Fitting a nanobody to a transport-associated OB domain

How can a binder grip a site that mixes greasy side chains with charged groups and exposed backbone? Nonpolar surface needs a close-fitting cover, while polar groups taken out of water need new partners. Here the site spans loops and strands of a transport-associated OB type 2 domain-containing protein from Lactiplantibacillus.

Target sequence: MTAKKALRIADNIVLLHAGQVVQSDTAANLYQHPRNQFAARFMGPLNQIDDHTAVRPEHVHLVEQGADGPCYPGQILTSTFMGDHYDTLVQMADYQWHLKTALPYAPATITMTVDSSAILTY

Starting nanobody: QVQLQESGGGLVQAGGSLRLSCAGSGRSLSTYDLAWFRQAPGKEREFVSSINAAGNSIVYRDSVKGRFTIARDNAANAVYLQMNSLKPEDTAVYYCAAALGTSLKTYWGQGTQVTVSS

Predicted complex (target, then binder):
Amino acid sequence: MTAKKALRIADNIVLLHAGQVVQSDTAANLYQHPRNQFAARFMGPLNQIDDHTAVRPEHVHLVEQGADGPCYPGQILTSTFMGDHYDTLVQMADYQWHLKTALPYAPATITMTVDSSAILTY
Amino acid sequence: QVQLQESGGGLVQAGGSLRLSCAGSGRSLSTYDLAWFRQAPGKEREFVSSINAAGNSIVYRDSVKGRFTIARDNAANAVYLQMNSLKPEDTAVYYCAAALGTSLKTYWGQGTQVTVSS
Repeated sequence: MTAKKALRIADNIVLLHAGQVVQSDTAANLYQHPRNQFAARFMGPLNQIDDHTAVRPEHVHLVEQGADGPCYPGQILTSTFMGDHYDTLVQMADYQWHLKTALPYAPATITMTVDSSAILTY
Repeated sequence: QVQLQESGGGLVQAGGSLRLSCAGSGRSLSTYDLAWFRQAPGKEREFVSSINAAGNSIVYRDSVKGRFTIARDNAANAVYLQMNSLKPEDTAVYYCAAALGTSLKTYWGQGTQVTVSS
């Protein structure tokens, strides 16, 4: 298992993996512009779209079927109370996605979209 | 901005029934997920039941399953809570709530008192 390390020096985080610097940046830039998947996952929850793209849970939205643009079908598995929101877990074809929701959901077939400007590419 | 107003609360004997209504105004409720919460004196507000905008995901708090039924009527711009087999522990102010999907903004009604006597 490769060791994970991060150092905070003033306003910067230096992210290390296997003894190498992966990224050195402010927390905001590391979150919004991760250099690779390791950096992206280190900074918070990540919904994988494909091998090279992902999106944060706050940028995934439920839509009616037939919405314009790319749609992602899935099956709601659970909603877990997190104090100020629910973590709603969705089974996708190749991945599981986490949504932040104000209310819980029972298992159901749903359709999602993502904010295209918020897609992380690495 | 959506506004919500509950009605139908009152005093009822244990084992009785009440139907709560929540009317929406200012905006259509059809795109909102809808819910009922309740708050007893000295306690935190707690989730009771929800129904999503599509109507295909309905959740109940375990203690009310089989006794309470949530239903939405988009044509009437309303959501309802049918409460059967009421118990004294169901005594609370009941609140209607509306939220958009993954939005964390929740709109609340004023509440309606339900009192169940033993």

All structures and binding changes here are computational predictions, not observations. Numbering runs sequentially along each chain, with no antibody scheme.

At the start, binder Ala35 and Phe37 rest against target Leu103. Binder Asp33, Phe47, Ser50, Asn52, Ser57 and Val59 meet the target loop from Pro104 to Ala106. In the binder's third binding loop, CDR3, Thr102 touches target His61 and Leu104 touches target Thr101. Each round mutates the working design, meaning the best nanobody so far.

What do N56L and V59Y do in CDR2? Predicted affinity is far lower. Binder Val59 had nestled against target Pro104, Tyr105 and Ala106, while binder Asn56 was peripheral. The variant has no reliable placement on the target, so crowding by tyrosine is only a plausible explanation.

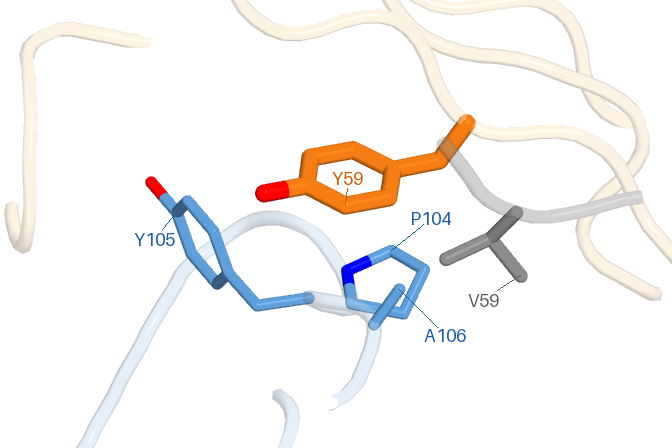
V59Y, with the old side chain gray, the new one orange, and target Pro104, Tyr105 and Ala106 blue. Each close-up shows one of several predicted models, with close polar atoms joined by dashes; the description keeps to bonds found in a majority of the models.

How does L34M fare with N52W? It ranks far worse. Binder Leu34 only grazed target Leu103, whereas binder Asn52 lay against target Tyr105. No convincing complex emerges, perhaps because tryptophan cannot stand in for a small polar amide.

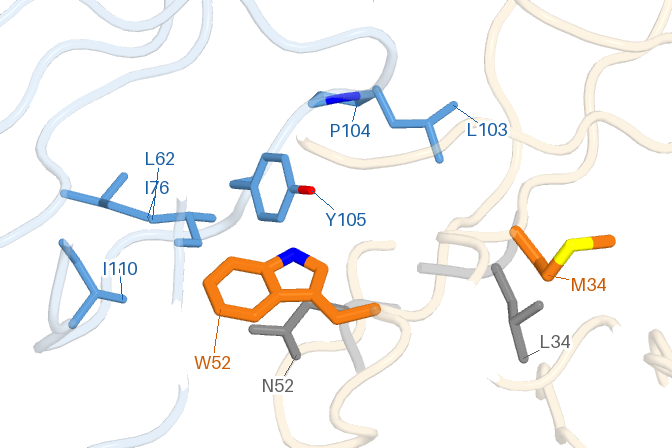
N52W and L34M, with target residues including Leu103, Pro104 and Tyr105.

What if N56L is paired with G101M in CDR3? The modelled interaction gets weaker, and its geometry becomes uncertain. Both original residues made only glancing contact, binder Gly101 with target Leu62 and Tyr105, so the contacts do not explain the loss.

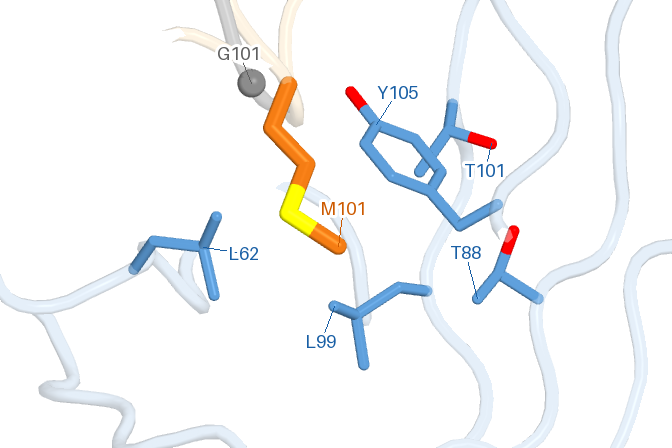
G101M, with target residues including Leu62, Thr101 and Tyr105.

What comes of A99G and S103T in CDR3? The pair is predicted to be strongly deleterious, with no dependable binding arrangement. Binder Ala99 and Ser103 merely brushed the target around Ala102. Glycine's flexibility or threonine's branching might alter the loop's shape.

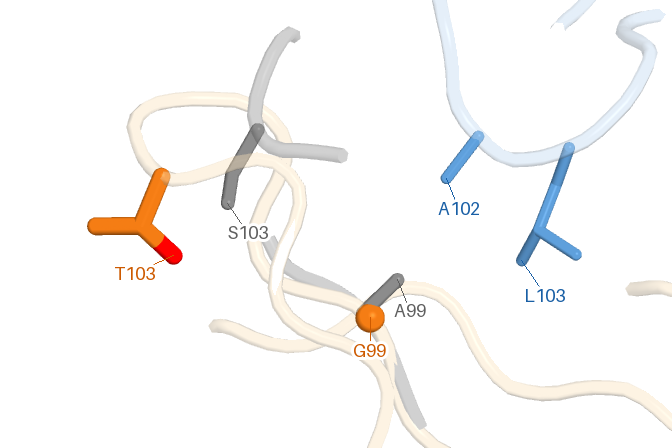
S103T and A99G laid onto the earlier design's pose, beside target Ala102 and Leu103.

How do the leucines of N52L and S57L suit CDR2? This variant ranks worse and cannot be placed with confidence. Binder Asn52 had touched target Tyr105, and binder Ser57 had hydrogen-bonded to the backbone of target Ala106. Leucine side chains cannot form hydrogen bonds, which may matter here.

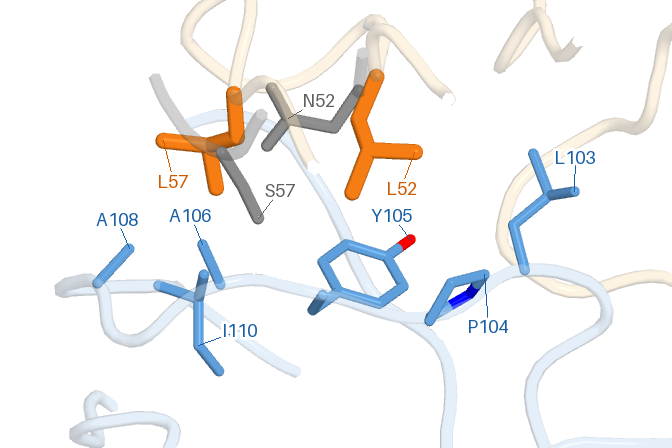
S57L and N52L, with target residues including Tyr105, Ala106 and Ala108.

What happens when D33F and A35F put aromatic rings in CDR1? The nanobody is far less likely to bind, by the model, and finds no clear position. Binder Asp33 had hydrogen-bonded to target Tyr105, and binder Ala35 already reached target Leu103 with just a methyl group. The rings probably need too much room.

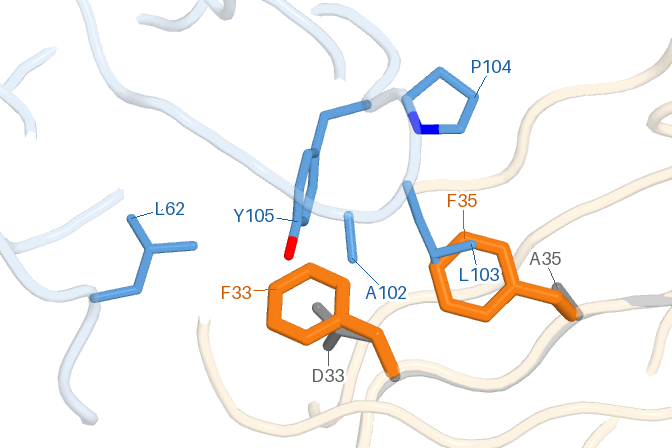
D33F and A35F overlaid on the earlier pose, with target Leu62 and Ala102 through Tyr105.

Where do A35P, N52D and N56K lead? Predicted affinity is much lower, and the complex is poorly defined. Proline may distort the binder backbone facing target Leu103, and aspartate brings a charge beside target Tyr105, but the mutations cannot be judged separately. The starting nanobody remains the working design.

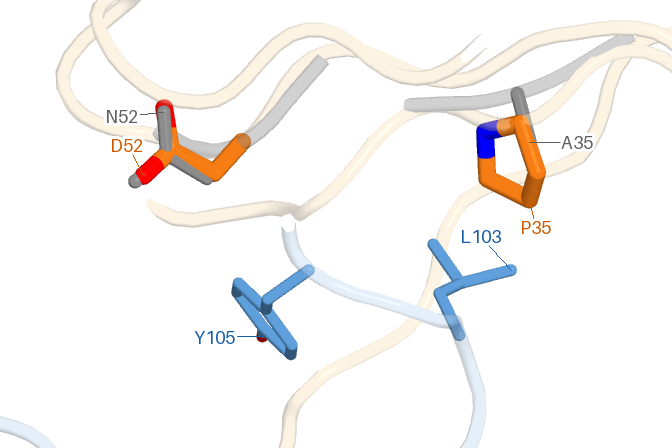
A35P and N52D superimposed on the earlier pose, with target Leu103 and Tyr105.

What is the effect of S103E and T106F in CDR3? They are predicted to be beneficial, and both enter the working design. Where binder Thr106 only skimmed target Ala102, the new ring lies against target Ala102 and Leu103. Binder Phe47 and Ser50 also gain contact with that leucine. Since binder Glu103 has no steady target partner, nonpolar burial by the ring is the likelier cause, though it is not tested alone.

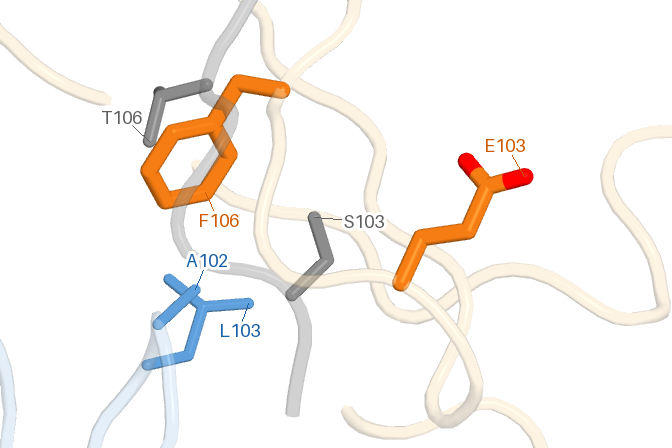
T106F and S103E, with target Ala102 and Leu103.

How does this design respond to S57N and G101L? The modelled interaction gets stronger, and both are carried forward. Binder Asn57 keeps the hydrogen bond to the target Ala106 backbone and adds packing against target Tyr105 and Ala106. Binder Leu101 reaches target Leu62 and Glu64.

Neighbouring contacts shift too. Binder Asn52 leaves target Tyr105 to hydrogen-bond with target Glu64, while binder Ser50 and Asn56 lose bonds to the target backbone. Binder Asp33 now sits near that same glutamate, bringing like charges together. The gains apparently outweigh these costs.

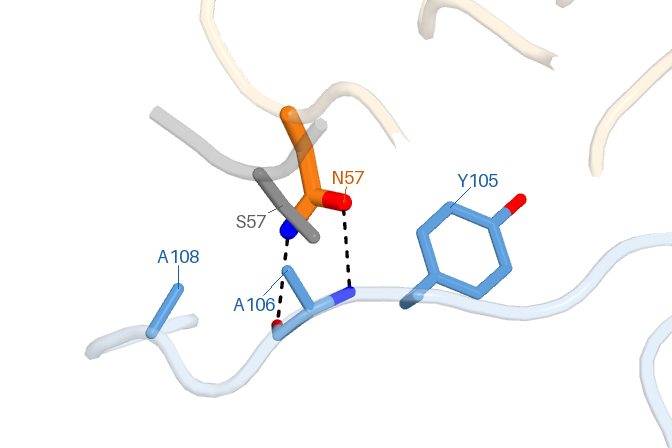
S57N, with target Tyr105, Ala106 and Ala108.

What about S50Y with N57F? The result ranks far worse, with no trustworthy pose. Binder Ser50 already touched target Leu103, so tyrosine may overfill the space. Phenylalanine also lacks the polar amide of binder Asn57, which faced the target Ala106 backbone.

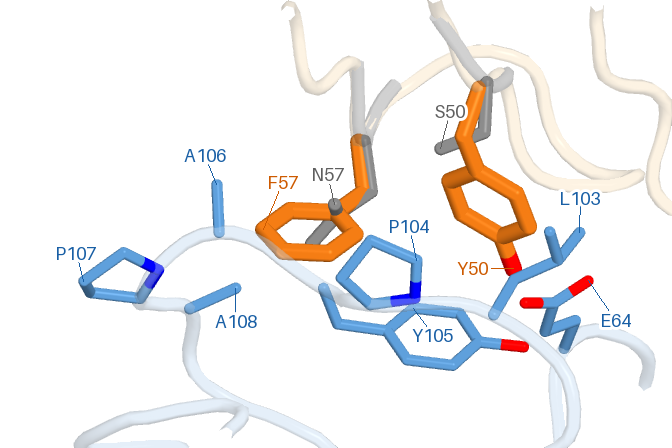
N57F and S50Y laid onto the earlier pose, with target Glu64 and Leu103 through Ala108.

How do the aliphatic mutations S50M and V59L compare? Predicted affinity is far lower. Binder Met50 reaches target Leu103 and Tyr105, and binder Leu59 keeps valine's partners. However, binder Phe47 loses target Leu103, and binder Asn52 and Ala53 lose packing and a backbone hydrogen bond, respectively, with target Glu64. The larger side chains may prop the surfaces apart.

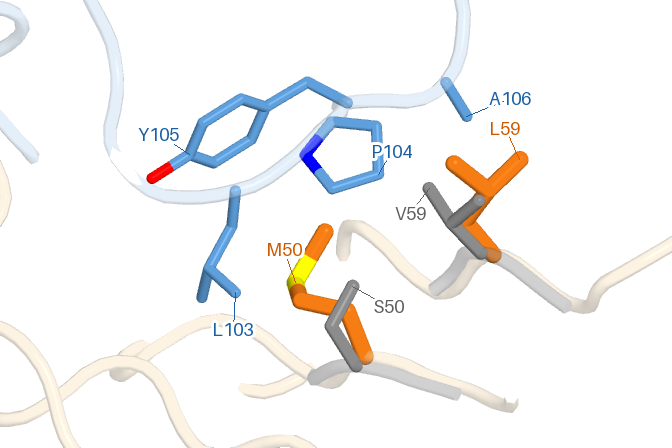
V59L and S50M, with target Leu103 through Ala106.

What follows from D33S, L101N and the reversion E103S? Predicted affinity is higher, and all three join the working design. Binder Ser33 gives up the hydrogen bond to target Tyr105 but removes the negative charge near target Glu64, which now bonds to the backbone of binder Ala54. Binder Asn101 trades leucine's packing for hydrogen bonds, through its own backbone to target His61 and also to the backbone of target Leu62. Binder Leu104 gains target His85, while binder Ser103 stays marginal. Charge relief and better polar pairing may both contribute.

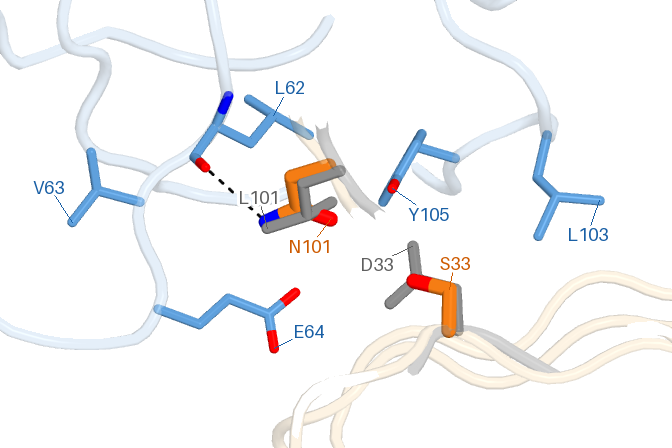
L101N and D33S, with target residues including Leu62, Glu64 and Tyr105.

What do S50K and L104F bring? They are predicted to be deleterious. Binder Lys50 adds a hydrogen bond to the target Pro104 backbone, and binder Phe104 covers the same residues as leucine did. Yet binder Ala54 loses its bond to target Glu64, again suggesting that added bulk disturbs the fit elsewhere.

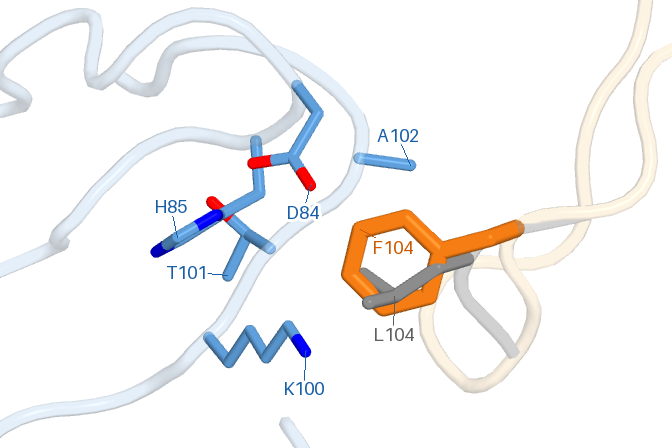
L104F, with target Asp84, His85 and Lys100 through Ala102.

How does S33F combine with T102I? The modelled interaction gets much weaker. Binder Phe33 gains packing against target Leu103 and Tyr105, but binder Ile102 largely loses threonine's contact with target His61. That loss, or strain from fitting the ring, could be responsible.

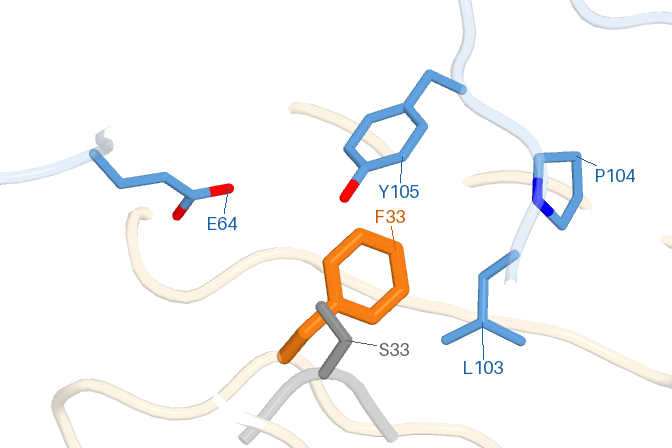
S33F, with target Glu64 and Leu103 through Tyr105.

What if N57S and N101G restore the starting residues? The variant ranks worse. Binder Ser57 still bonds to the target Ala106 backbone but lacks asparagine's packing, and binder Gly101 loses the bonds to target His61 and Leu62. Binder Ser33, Ser50 and Asn52 pick up contacts along target Pro104 and Tyr105, while binder Asn52 and Ala54 release target Glu64. The replaced asparagines may together favor a seating that engages this glutamate.

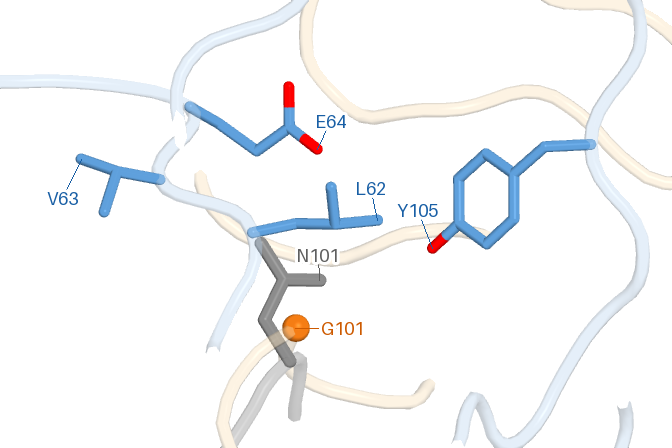
N101G, with target Leu62, Val63, Glu64 and Tyr105.

How do N52R and L104V fare? By the model, the nanobody is much less likely to bind, and its placement is unresolved. Arginine could in principle pair with target Glu64, but may be too long to replace binder Asn52. Valine may fall short of the target patch around His85 and Thr101 that binder Leu104 covered.

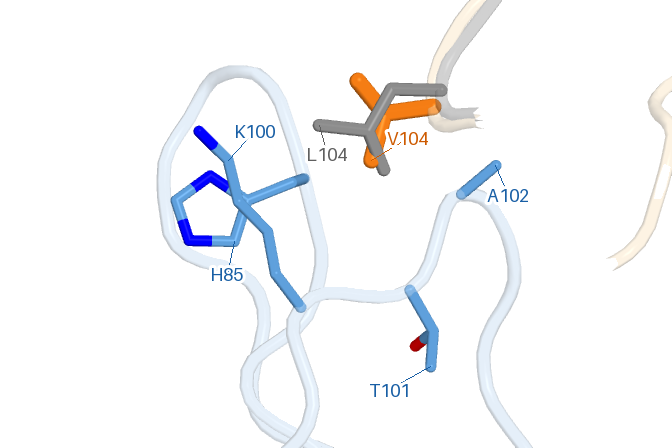
L104V, with target His85, Lys100, Thr101 and Ala102.

The best design overall carries D33S, S57N, G101N and T106F. It ranks far better than the start and has a confidently predicted interface.

Final nanobody: QVQLQESGGGLVQAGGSLRLSCAGSGRSLSTYSLAWFRQAPGKEREFVSSINAAGNNIVYRDSVKGRFTIARDNAANAVYLQMNSLKPEDTAVYYCAAALNTSLKFYWGQGTQVTVSS

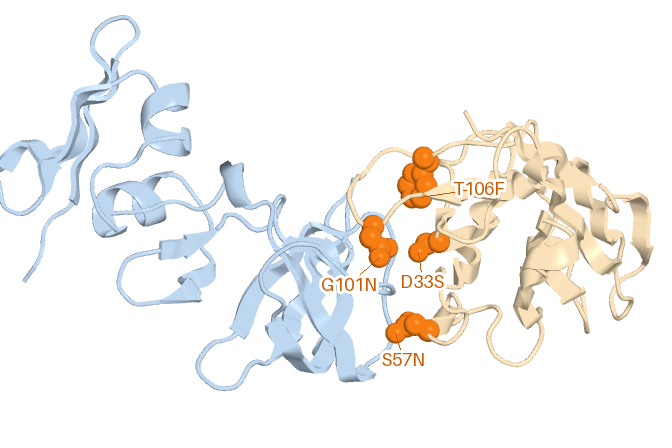
The final complex, with the target pale blue, the binder pale orange, and side chains that differ from the start as orange spheres.

What does this target want from a binder? The predictions favor a mostly nonpolar cover for target Leu103, made from binder Phe37, Phe47 and Phe106 with small Ala35 and Ser50. Medium-sized aliphatic residues flank it: binder Val59 on target Pro104 through Ala106, and binder Leu104 on target His85 and Lys100 through Ala102.

Around this core, they favor compact, neutral polar groups. Binder Asn52 and the backbone of Ala53 and Ala54 hold target Glu64, binder Asn57 meets the target Ala106 backbone, and binder Asn101 and Thr102 engage the target strand at His61 and Leu62.

The predictions argue against an acid near target Glu64, a ring at binder position 33, added bulk at binder positions 35, 50 and 59, and replacing binder Asn52, Thr102 or Leu104. Because the mutations all come in combinations, each of these preferences remains an inference.